# A nanobody against methionine sulfoxide reductase MsrB

The surface this nanobody covers is a patch of β-strand framed by loops. It offers aromatic and other nonpolar side chains for packing, with charged residues among them. It belongs to peptide methionine sulfoxide reductase MsrB from the Patescibacteria group, a member of an enzyme family that repairs oxidized methionine.

Target sequence: MKKDEELTPEQYQVCRMRGTEAPFSGKYLENKESGMYNCVVCGSPLFSSNTKFESGTGWPSFYDVAKTGTVKLKDDSSHGMNRTEVVCTVCDAHLGHVFDDGPTDKTGKRYCINSVALDFKPKKD

Starting nanobody: QLQLVESGGGLVQAGGSMRLSCAASRNIISYIMGWHRQAPGKQRELVAKIWGGYTYYADSVKGRFTISRDNTKNTVYLQMNSLKVEDTAVYYCAAGFPMSRSDYWGQGTQVTVSS

The predicted pose of the binder on its target:
Amino acid sequence: MKKDEELTPEQYQVCRMRGTEAPFSGKYLENKESGMYNCVVCGSPLFSSNTKFESGTGWPSFYDVAKTGTVKLKDDSSHGMNRTEVVCTVCDAHLGHVFDDGPTDKTGKRYCINSVALDFKPKKD
Amino acid sequence: QLQLVESGGGLVQAGGSMRLSCAASRNIISYIMGWHRQAPGKQRELVAKIWGGYTYYADSVKGRFTISRDNTKNTVYLQMNSLKVEDTAVYYCAAGFPMSRSDYWGQGTQVTVSS
Repeated sequence: MKKDEELTPEQYQVCRMRGTEAPFSGKYLENKESGMYNCVVCGSPLFSSNTKFESGTGWPSFYDVAKTGTVKLKDDSSHGMNRTEVVCTVCDAHLGHVFDDGPTDKTGKRYCINSVALDFKPKKD
Repeated sequence: QLQLVESGGGLVQAGGSMRLSCAASRNIISYIMGWHRQAPGKQRELVAKIWGGYTYYADSVKGRFTISRDNTKNTVYLQMNSLKVEDTAVYYCAAGFPMSRSDYWGQGTQVTVSS
């Protein structure tokens, strides 16, 4: 697990200060490789590439988590808008938000996640 | 609630320029502002977004269109240069919080590019 002083300023701003990376700026937005998206702070597996989809929002989107309980959901009423915050269960790192406008033929969920909070581990073929 | 009103659309010859404006009913500094367009018989598509110092453009408009904002006037602009017939559409101003789909929409303004 990384300590706060081991985080880059951008990682700290997102993971600890609940910031959001700019849309279309994240390094994993266009990533199509097979593998696992881990928490950048603690290394916990968070999202599988198998659940990643194109949402058009400008952030990586997943319709499911890698394993039940790997994230926690918190209510977020900031700015007069009810959203559900997604945090890493192990280290409480802020990851992004989850919405009910995801693929209806899957879970119906859209986990919208900051690339800055993720560390992608490619699967070997 | 946030209300958005577009203006500046109309008829223009191909190769010409046009500037669209979007006036917001309140401060827009915390919103991701954007322009979308919908051509007849097609789905609405993203044209450009602006948030803080960051901008995004669809490939079809890169180098020709520029999004900008004036936070003191609560206004977003779309400068459209080197217009093509394919740019003919209703253009919509949109605003949303980060990661949300755009939750507030204007009424749209028609842009028609004639050959």

All structures and binding effects described here are computational predictions, with no experimental measurement behind them. Residues are numbered sequentially along each chain, without an antibody numbering scheme.

In the starting complex, the nanobody's CDR2 lies against the target loop running from T20 to F24. Binder W51 covers T20 through P23, binder Y54 meets A22, and binder Y56 joins framework residue L46 against F24. From CDR1, I32 rests on target W59. CDR3 spans the strands and their neighbouring loops: binder F97 lies against target H79 and M81, binder P98 and M99 both meet target W59, and binder R101 reaches target D101.

Each variant is made from the best design so far, called the parent, and is compared with it.

## CDR2 and the centre of CDR3

The variant W51->H/P98->D is predicted to bind more weakly than the starting design. In the parent, W51 spreads its indole ring over target T20, E21, A22 and P23, while P98 sits against target T20 and W59 and makes a backbone hydrogen bond to R83. Histidine offers a smaller, more polar ring, and aspartate replaces a rigid nonpolar residue with a charged one. Either could loosen the fit, but the variant cannot be placed reliably on the target, and the two effects cannot be separated.

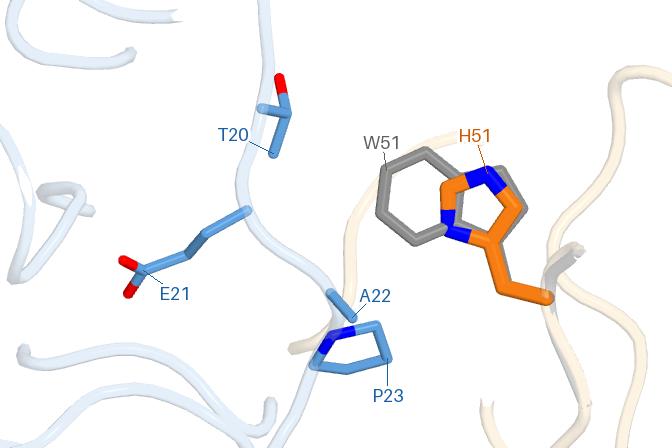
W51->H beside target T20, E21, A22 and P23, with the variant laid onto the parent's pose, the old side chain in gray, the new one in orange and target residues in blue. Dashes in these pictures mark polar contacts in a single prediction; the text counts only contacts that most of the models share.

With K49->N, the nanobody is predicted to bind more tightly. This CDR2 lysine only grazes target F24 and T57, and the asparagine keeps just a light touch on F24. Nearby, binder W51 loses its packing against target E21. No added contact accounts for the gain, although a long, positively charged side chain may be awkward beside the phenyl ring. N49 is carried forward.

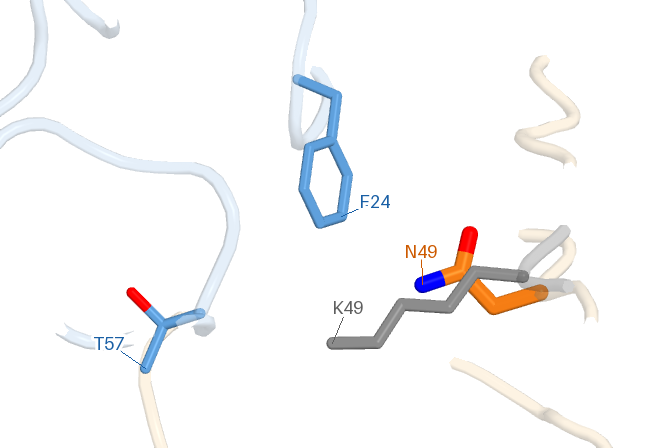
K49->N, shown with target F24 and T57.

N49->V/M99->E leaves predicted binding about the same. V49 stays at the margin, brushing target P23 and F24. M99 is far more enclosed: it lies among target T20, W59, G96, F99, C112, I113 and N114, with a backbone hydrogen bond to R110. Glutamate keeps that bond and much of the packing, gives up G96, I113 and N114, and adds a salt bridge to target R83 and a hydrogen bond to H97. Binder Y54 and R101 also gain hydrogen bonds to the target backbone. The new polar interactions may offset the cost of burying a charge, though the valine's share is unknown. The parent keeps N49 and M99.

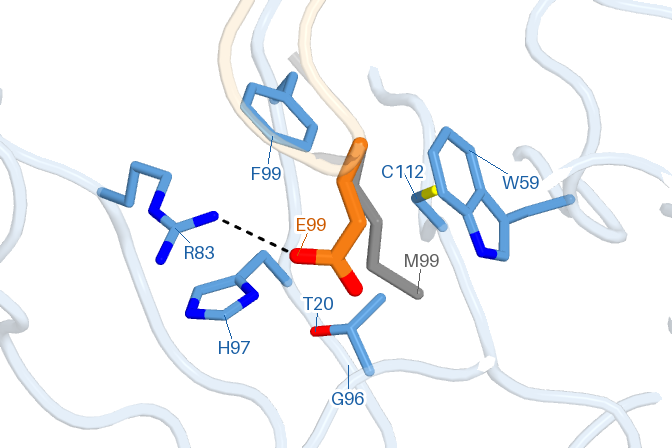
M99->E among target T20, W59, R83, G96, H97, F99 and C112.

M99->Y is predicted to bind much more weakly. No dependable bound arrangement emerges, so the explanation has to be inferred from the parent. Methionine, like glutamate, has a slender, flexible stem that can bend into the space bounded by target W59, F99 and C112. A rigid phenol ring probably needs more room than this pocket allows.

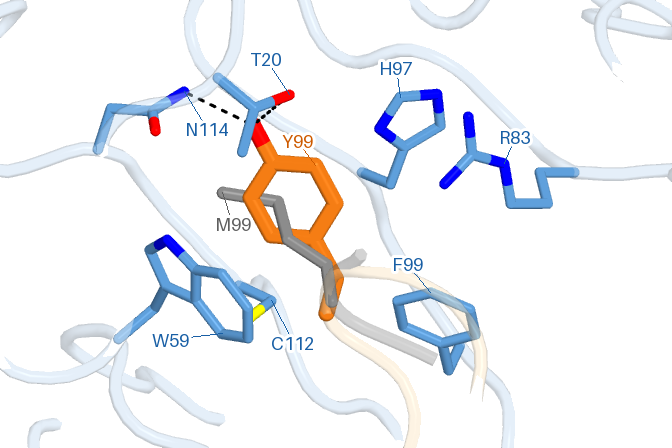
M99->Y with target T20, W59, R83, H97, F99, C112 and N114.

At the next CDR3 position, S100->M makes no appreciable difference to predicted binding. Serine lies against target F99, and methionine keeps that contact while extending to M81 and R83. Binder R101 also gains a hydrogen bond to the backbone of target D101. Extra contact need not bring extra affinity, perhaps because holding a flexible side chain still has a cost of its own. S100 stays.

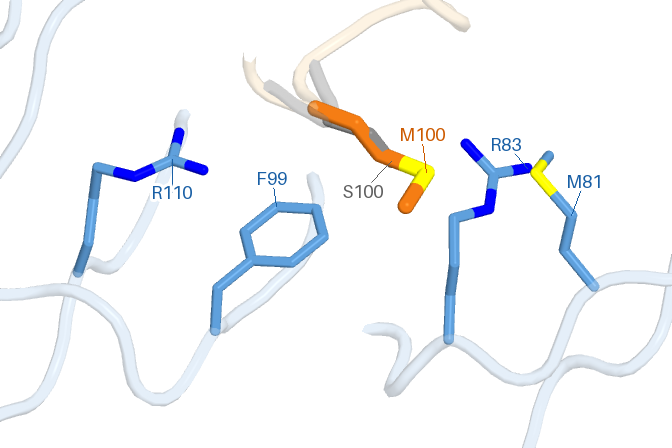
S100->M near target M81, R83, F99 and R110.

## CDR1 and CDR2 along the target's T20–F24 loop

The Y56->N variant is predicted to bind more weakly. Both the old and the new CDR2 side chains contact target F24, so the difference probably lies in the quality of that contact. Tyrosine presents a broad aromatic surface to the phenyl ring, whereas asparagine presents a small polar amide.

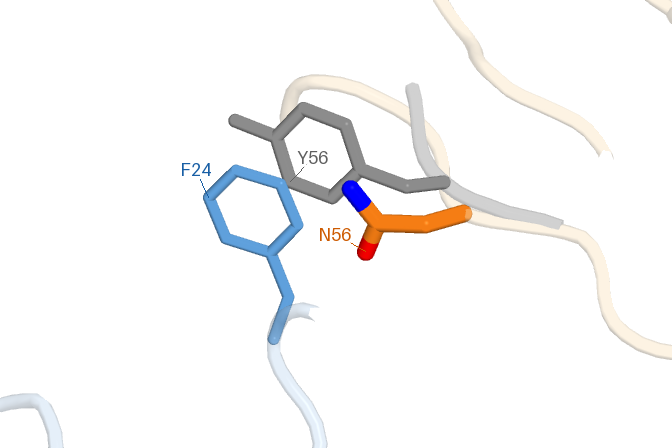
Y56->N next to target F24.

Together, the edits I32->V/Y54->S give a design that is predicted to bind more tightly. In the parent, I32 of CDR1 rests on target P23 and W59, and Y54 of CDR2 rests on target A22. Both replacements are smaller and only skim those same partners. Reduced contact does not itself explain a gain; one possibility is that less bulk here lets the rest of the interface settle more comfortably. Neither edit can be credited alone, and both join N49 in the new parent.

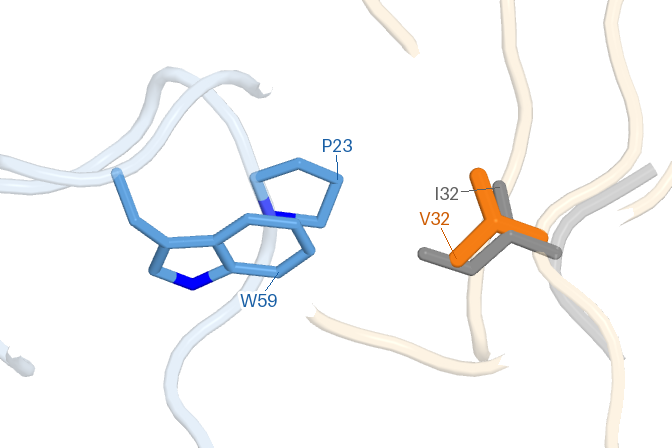
I32->V beside target P23 and W59.

N49->K, which restores the starting residue, is predicted to bind more weakly. Asparagine lightly touches target P23 and F24, while lysine now presses against F24. This agrees with the earlier comparison in the opposite direction: asparagine is favoured over lysine in both backgrounds. A plausible reason is that lysine brings length and charge to a nonpolar spot with no acidic partner among its contacts.

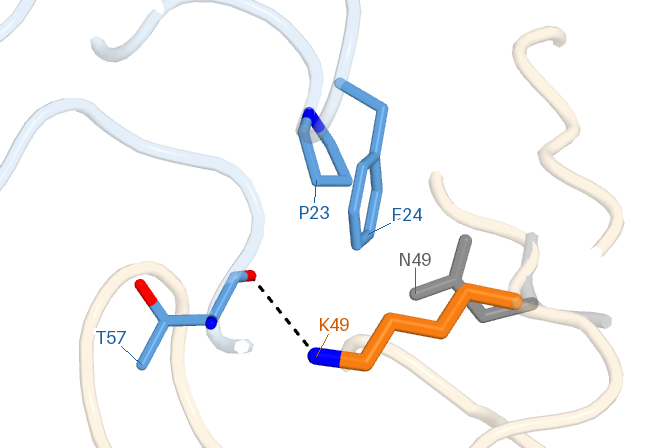
N49->K with target P23, F24 and T57.

For S30->G/N49->D, the prediction is much weaker binding, and the model finds no convincing placement for the nanobody. The parent's contacts at these positions are slight, with S30 of CDR1 near target H79 and N49 near target P23 and F24, so losing them hardly explains the result. Aspartate may put a poorly compensated charge beside nonpolar residues, and glycine may make CDR1 too mobile. Either or both could be responsible.

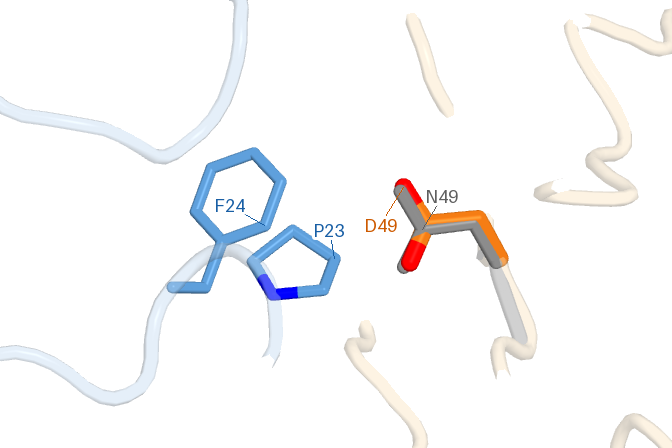
N49->D near target P23 and F24, with the variant laid onto the parent's pose.

## CDR3 in the pocket and at its rim

M99->W is predicted to bind far more weakly. The parent's methionine fits between target T20, W59, F99, C112 and their neighbours, whereas the tryptophan variant has no well-defined bound position. Alongside the tyrosine and glutamate variants, this suggests that shape matters more here than hydrophobicity alone. Both large rings fare badly, while a flexible chain of roughly methionine's length can be accommodated.

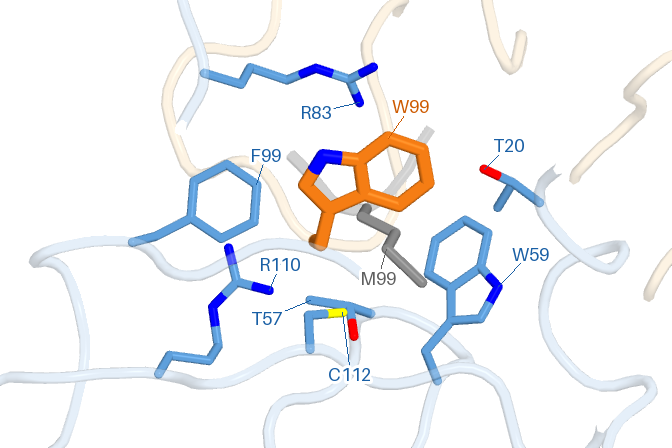
M99->W among target T20, T57, W59, R83, F99, R110 and C112.

With S100->R/R101->L, the nanobody is predicted to bind much more weakly. In the parent, R101 forms a salt bridge with target D101 and a hydrogen bond to the backbone of S55, although it also lies near the like charge of target R110. Leucine can make neither polar interaction and is left in glancing contact with S55, T57, D101 and R110. The new arginine at position 100 lies against target M81 and F99 without taking over the salt bridge. Loss of the R101 interactions is the likeliest cause, but R100 may contribute.

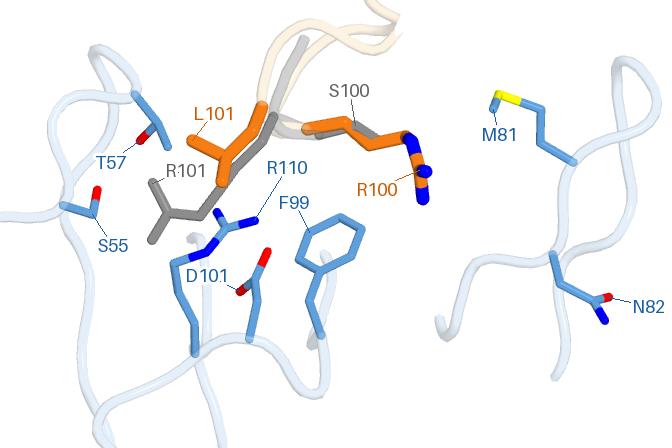
S100->R/R101->L with target S55, T57, M81, N82, F99, D101 and R110.

## The flanks of the interface

S54->Q is predicted to bind more weakly. Serine at this CDR2 position scarcely reaches target A22, while glutamine packs against it, as the original tyrosine does. The added contact brings no benefit, possibly because it crowds the loop or shields a polar amide from water. This single edit supports a preference for a small residue here, and S54 remains.

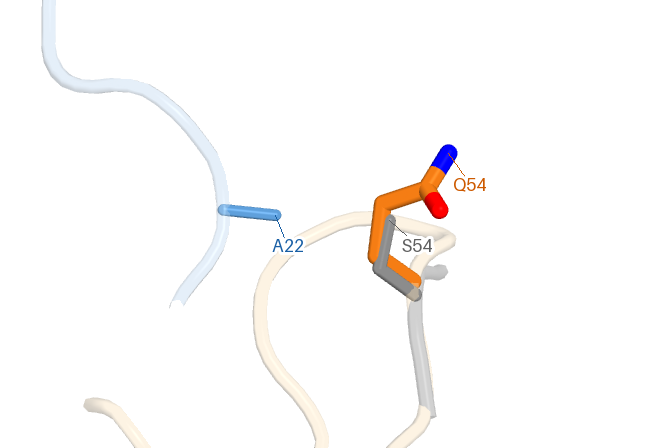
S54->Q beside target A22.

Predicted binding is essentially unchanged by S100->T. Threonine lies against target F99 just as serine does, and binder R101 picks up a hydrogen bond to the backbone of target D101. Since serine, threonine and methionine perform alike, position 100 appears to have room to spare. The parent retains serine.

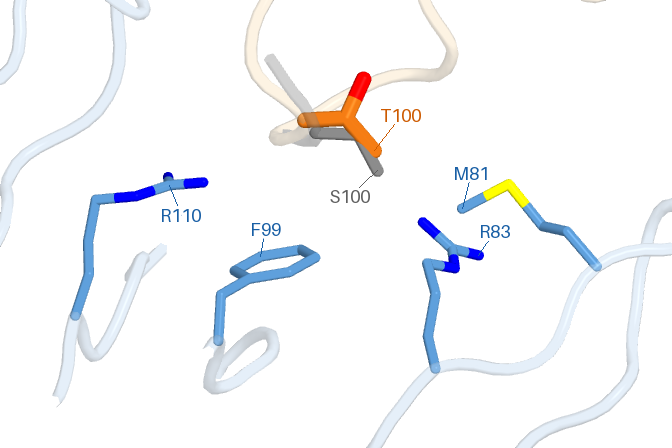
S100->T with target M81, R83, F99 and R110.

The S54->Y/Y56->I variant is predicted to bind far more weakly, and its position on the target is uncertain. One edit returns a large ring to the spot beside target A22, and the other replaces the ring against target F24 with a branched aliphatic group. Earlier designs dock with Y54 present, which casts suspicion on isoleucine, but this pair does not isolate it.

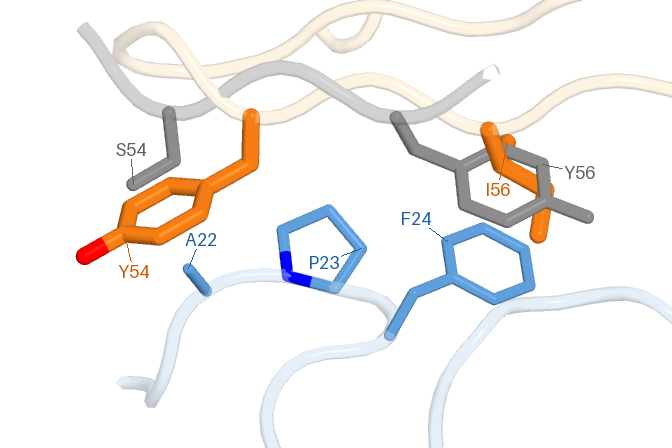
S54->Y/Y56->I along target A22, P23 and F24.

On its own, Y56->V is predicted to bind much more weakly. Valine still contacts target F24, yet a nonpolar contact alone is evidently insufficient. Every replacement tried at position 56 removes the aromatic ring, and every such variant loses ground. The reach and flat face of tyrosine probably suit F24 better than a short side chain does, whether polar or branched.

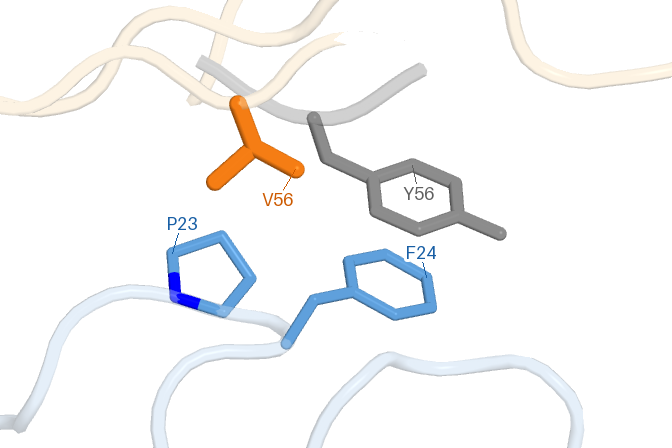
Y56->V beside target P23 and F24.

S30->V/S102->P is predicted to bind more tightly. In CDR1, valine has the same faint contact with target H79 as serine. In CDR3, neither serine nor proline at position 102 makes a persistent contact with the target. The contacts therefore do not explain the gain. Proline restricts the backbone and might help hold CDR3 in its bound shape, but the effect could also come from valine. Both edits are kept.

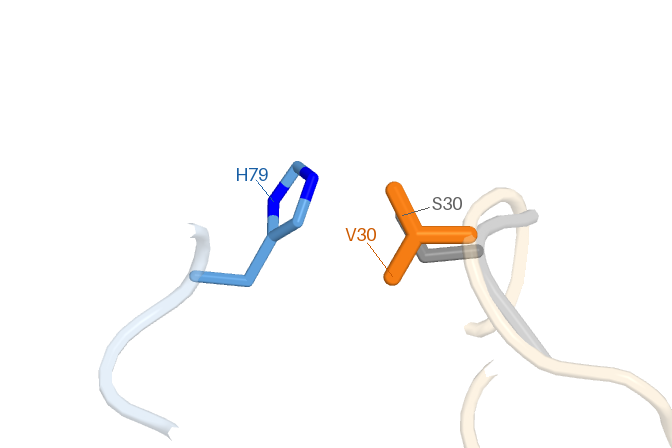
S30->V next to target H79.

## The whole interface

The best design overall carries S30->V/I32->V/K49->N/Y54->S/S102->P. It is predicted to bind much more tightly than the starting nanobody, and its interface is modelled with confidence.

Final nanobody: QLQLVESGGGLVQAGGSMRLSCAASRNIIVYVMGWHRQAPGKQRELVANIWGGSTYYADSVKGRFTISRDNTKNTVYLQMNSLKVEDTAVYYCAAGFPMSRPDYWGQGTQVTVSS

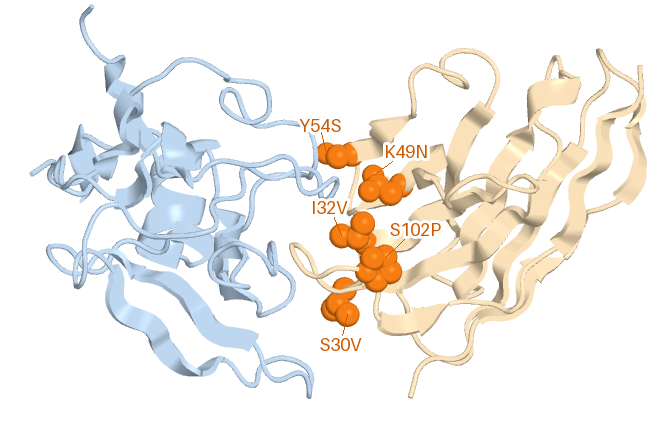
The whole final complex, with the target in pale blue, the binder in pale orange and the side chains that differ from the start as orange spheres.

The predictions favour keeping the main contacts intact while adjusting the residues around them. In CDR3, binder position 99 calls for a slender, flexible side chain in the pocket formed by target W59, F99 and C112. Methionine suits it, and glutamate is tolerated, at least alongside V49. Arginine at binder position 101 supplies the salt bridge to target D101 and the hydrogen bond to S55. In CDR2, tyrosine at position 56 is favoured against target F24. Binder W51 and P98 add packing on the T20–P23 stretch and on W59 respectively, though they are changed only as a pair. Binder L46 and F97 also pack against the target but are never varied.

Around these contacts, the predictions favour modest side chains: asparagine over lysine at binder position 49, serine at 54 together with valine at 32, and valine at 30 together with proline at 102. Position 100 accepts serine, threonine or methionine about equally. The changes to avoid are large aromatic rings at 99, loss of the ring at 56 and glutamine at 54. On the less direct evidence of paired edits, the predictions also argue against giving up R101 or placing an acidic residue at 49.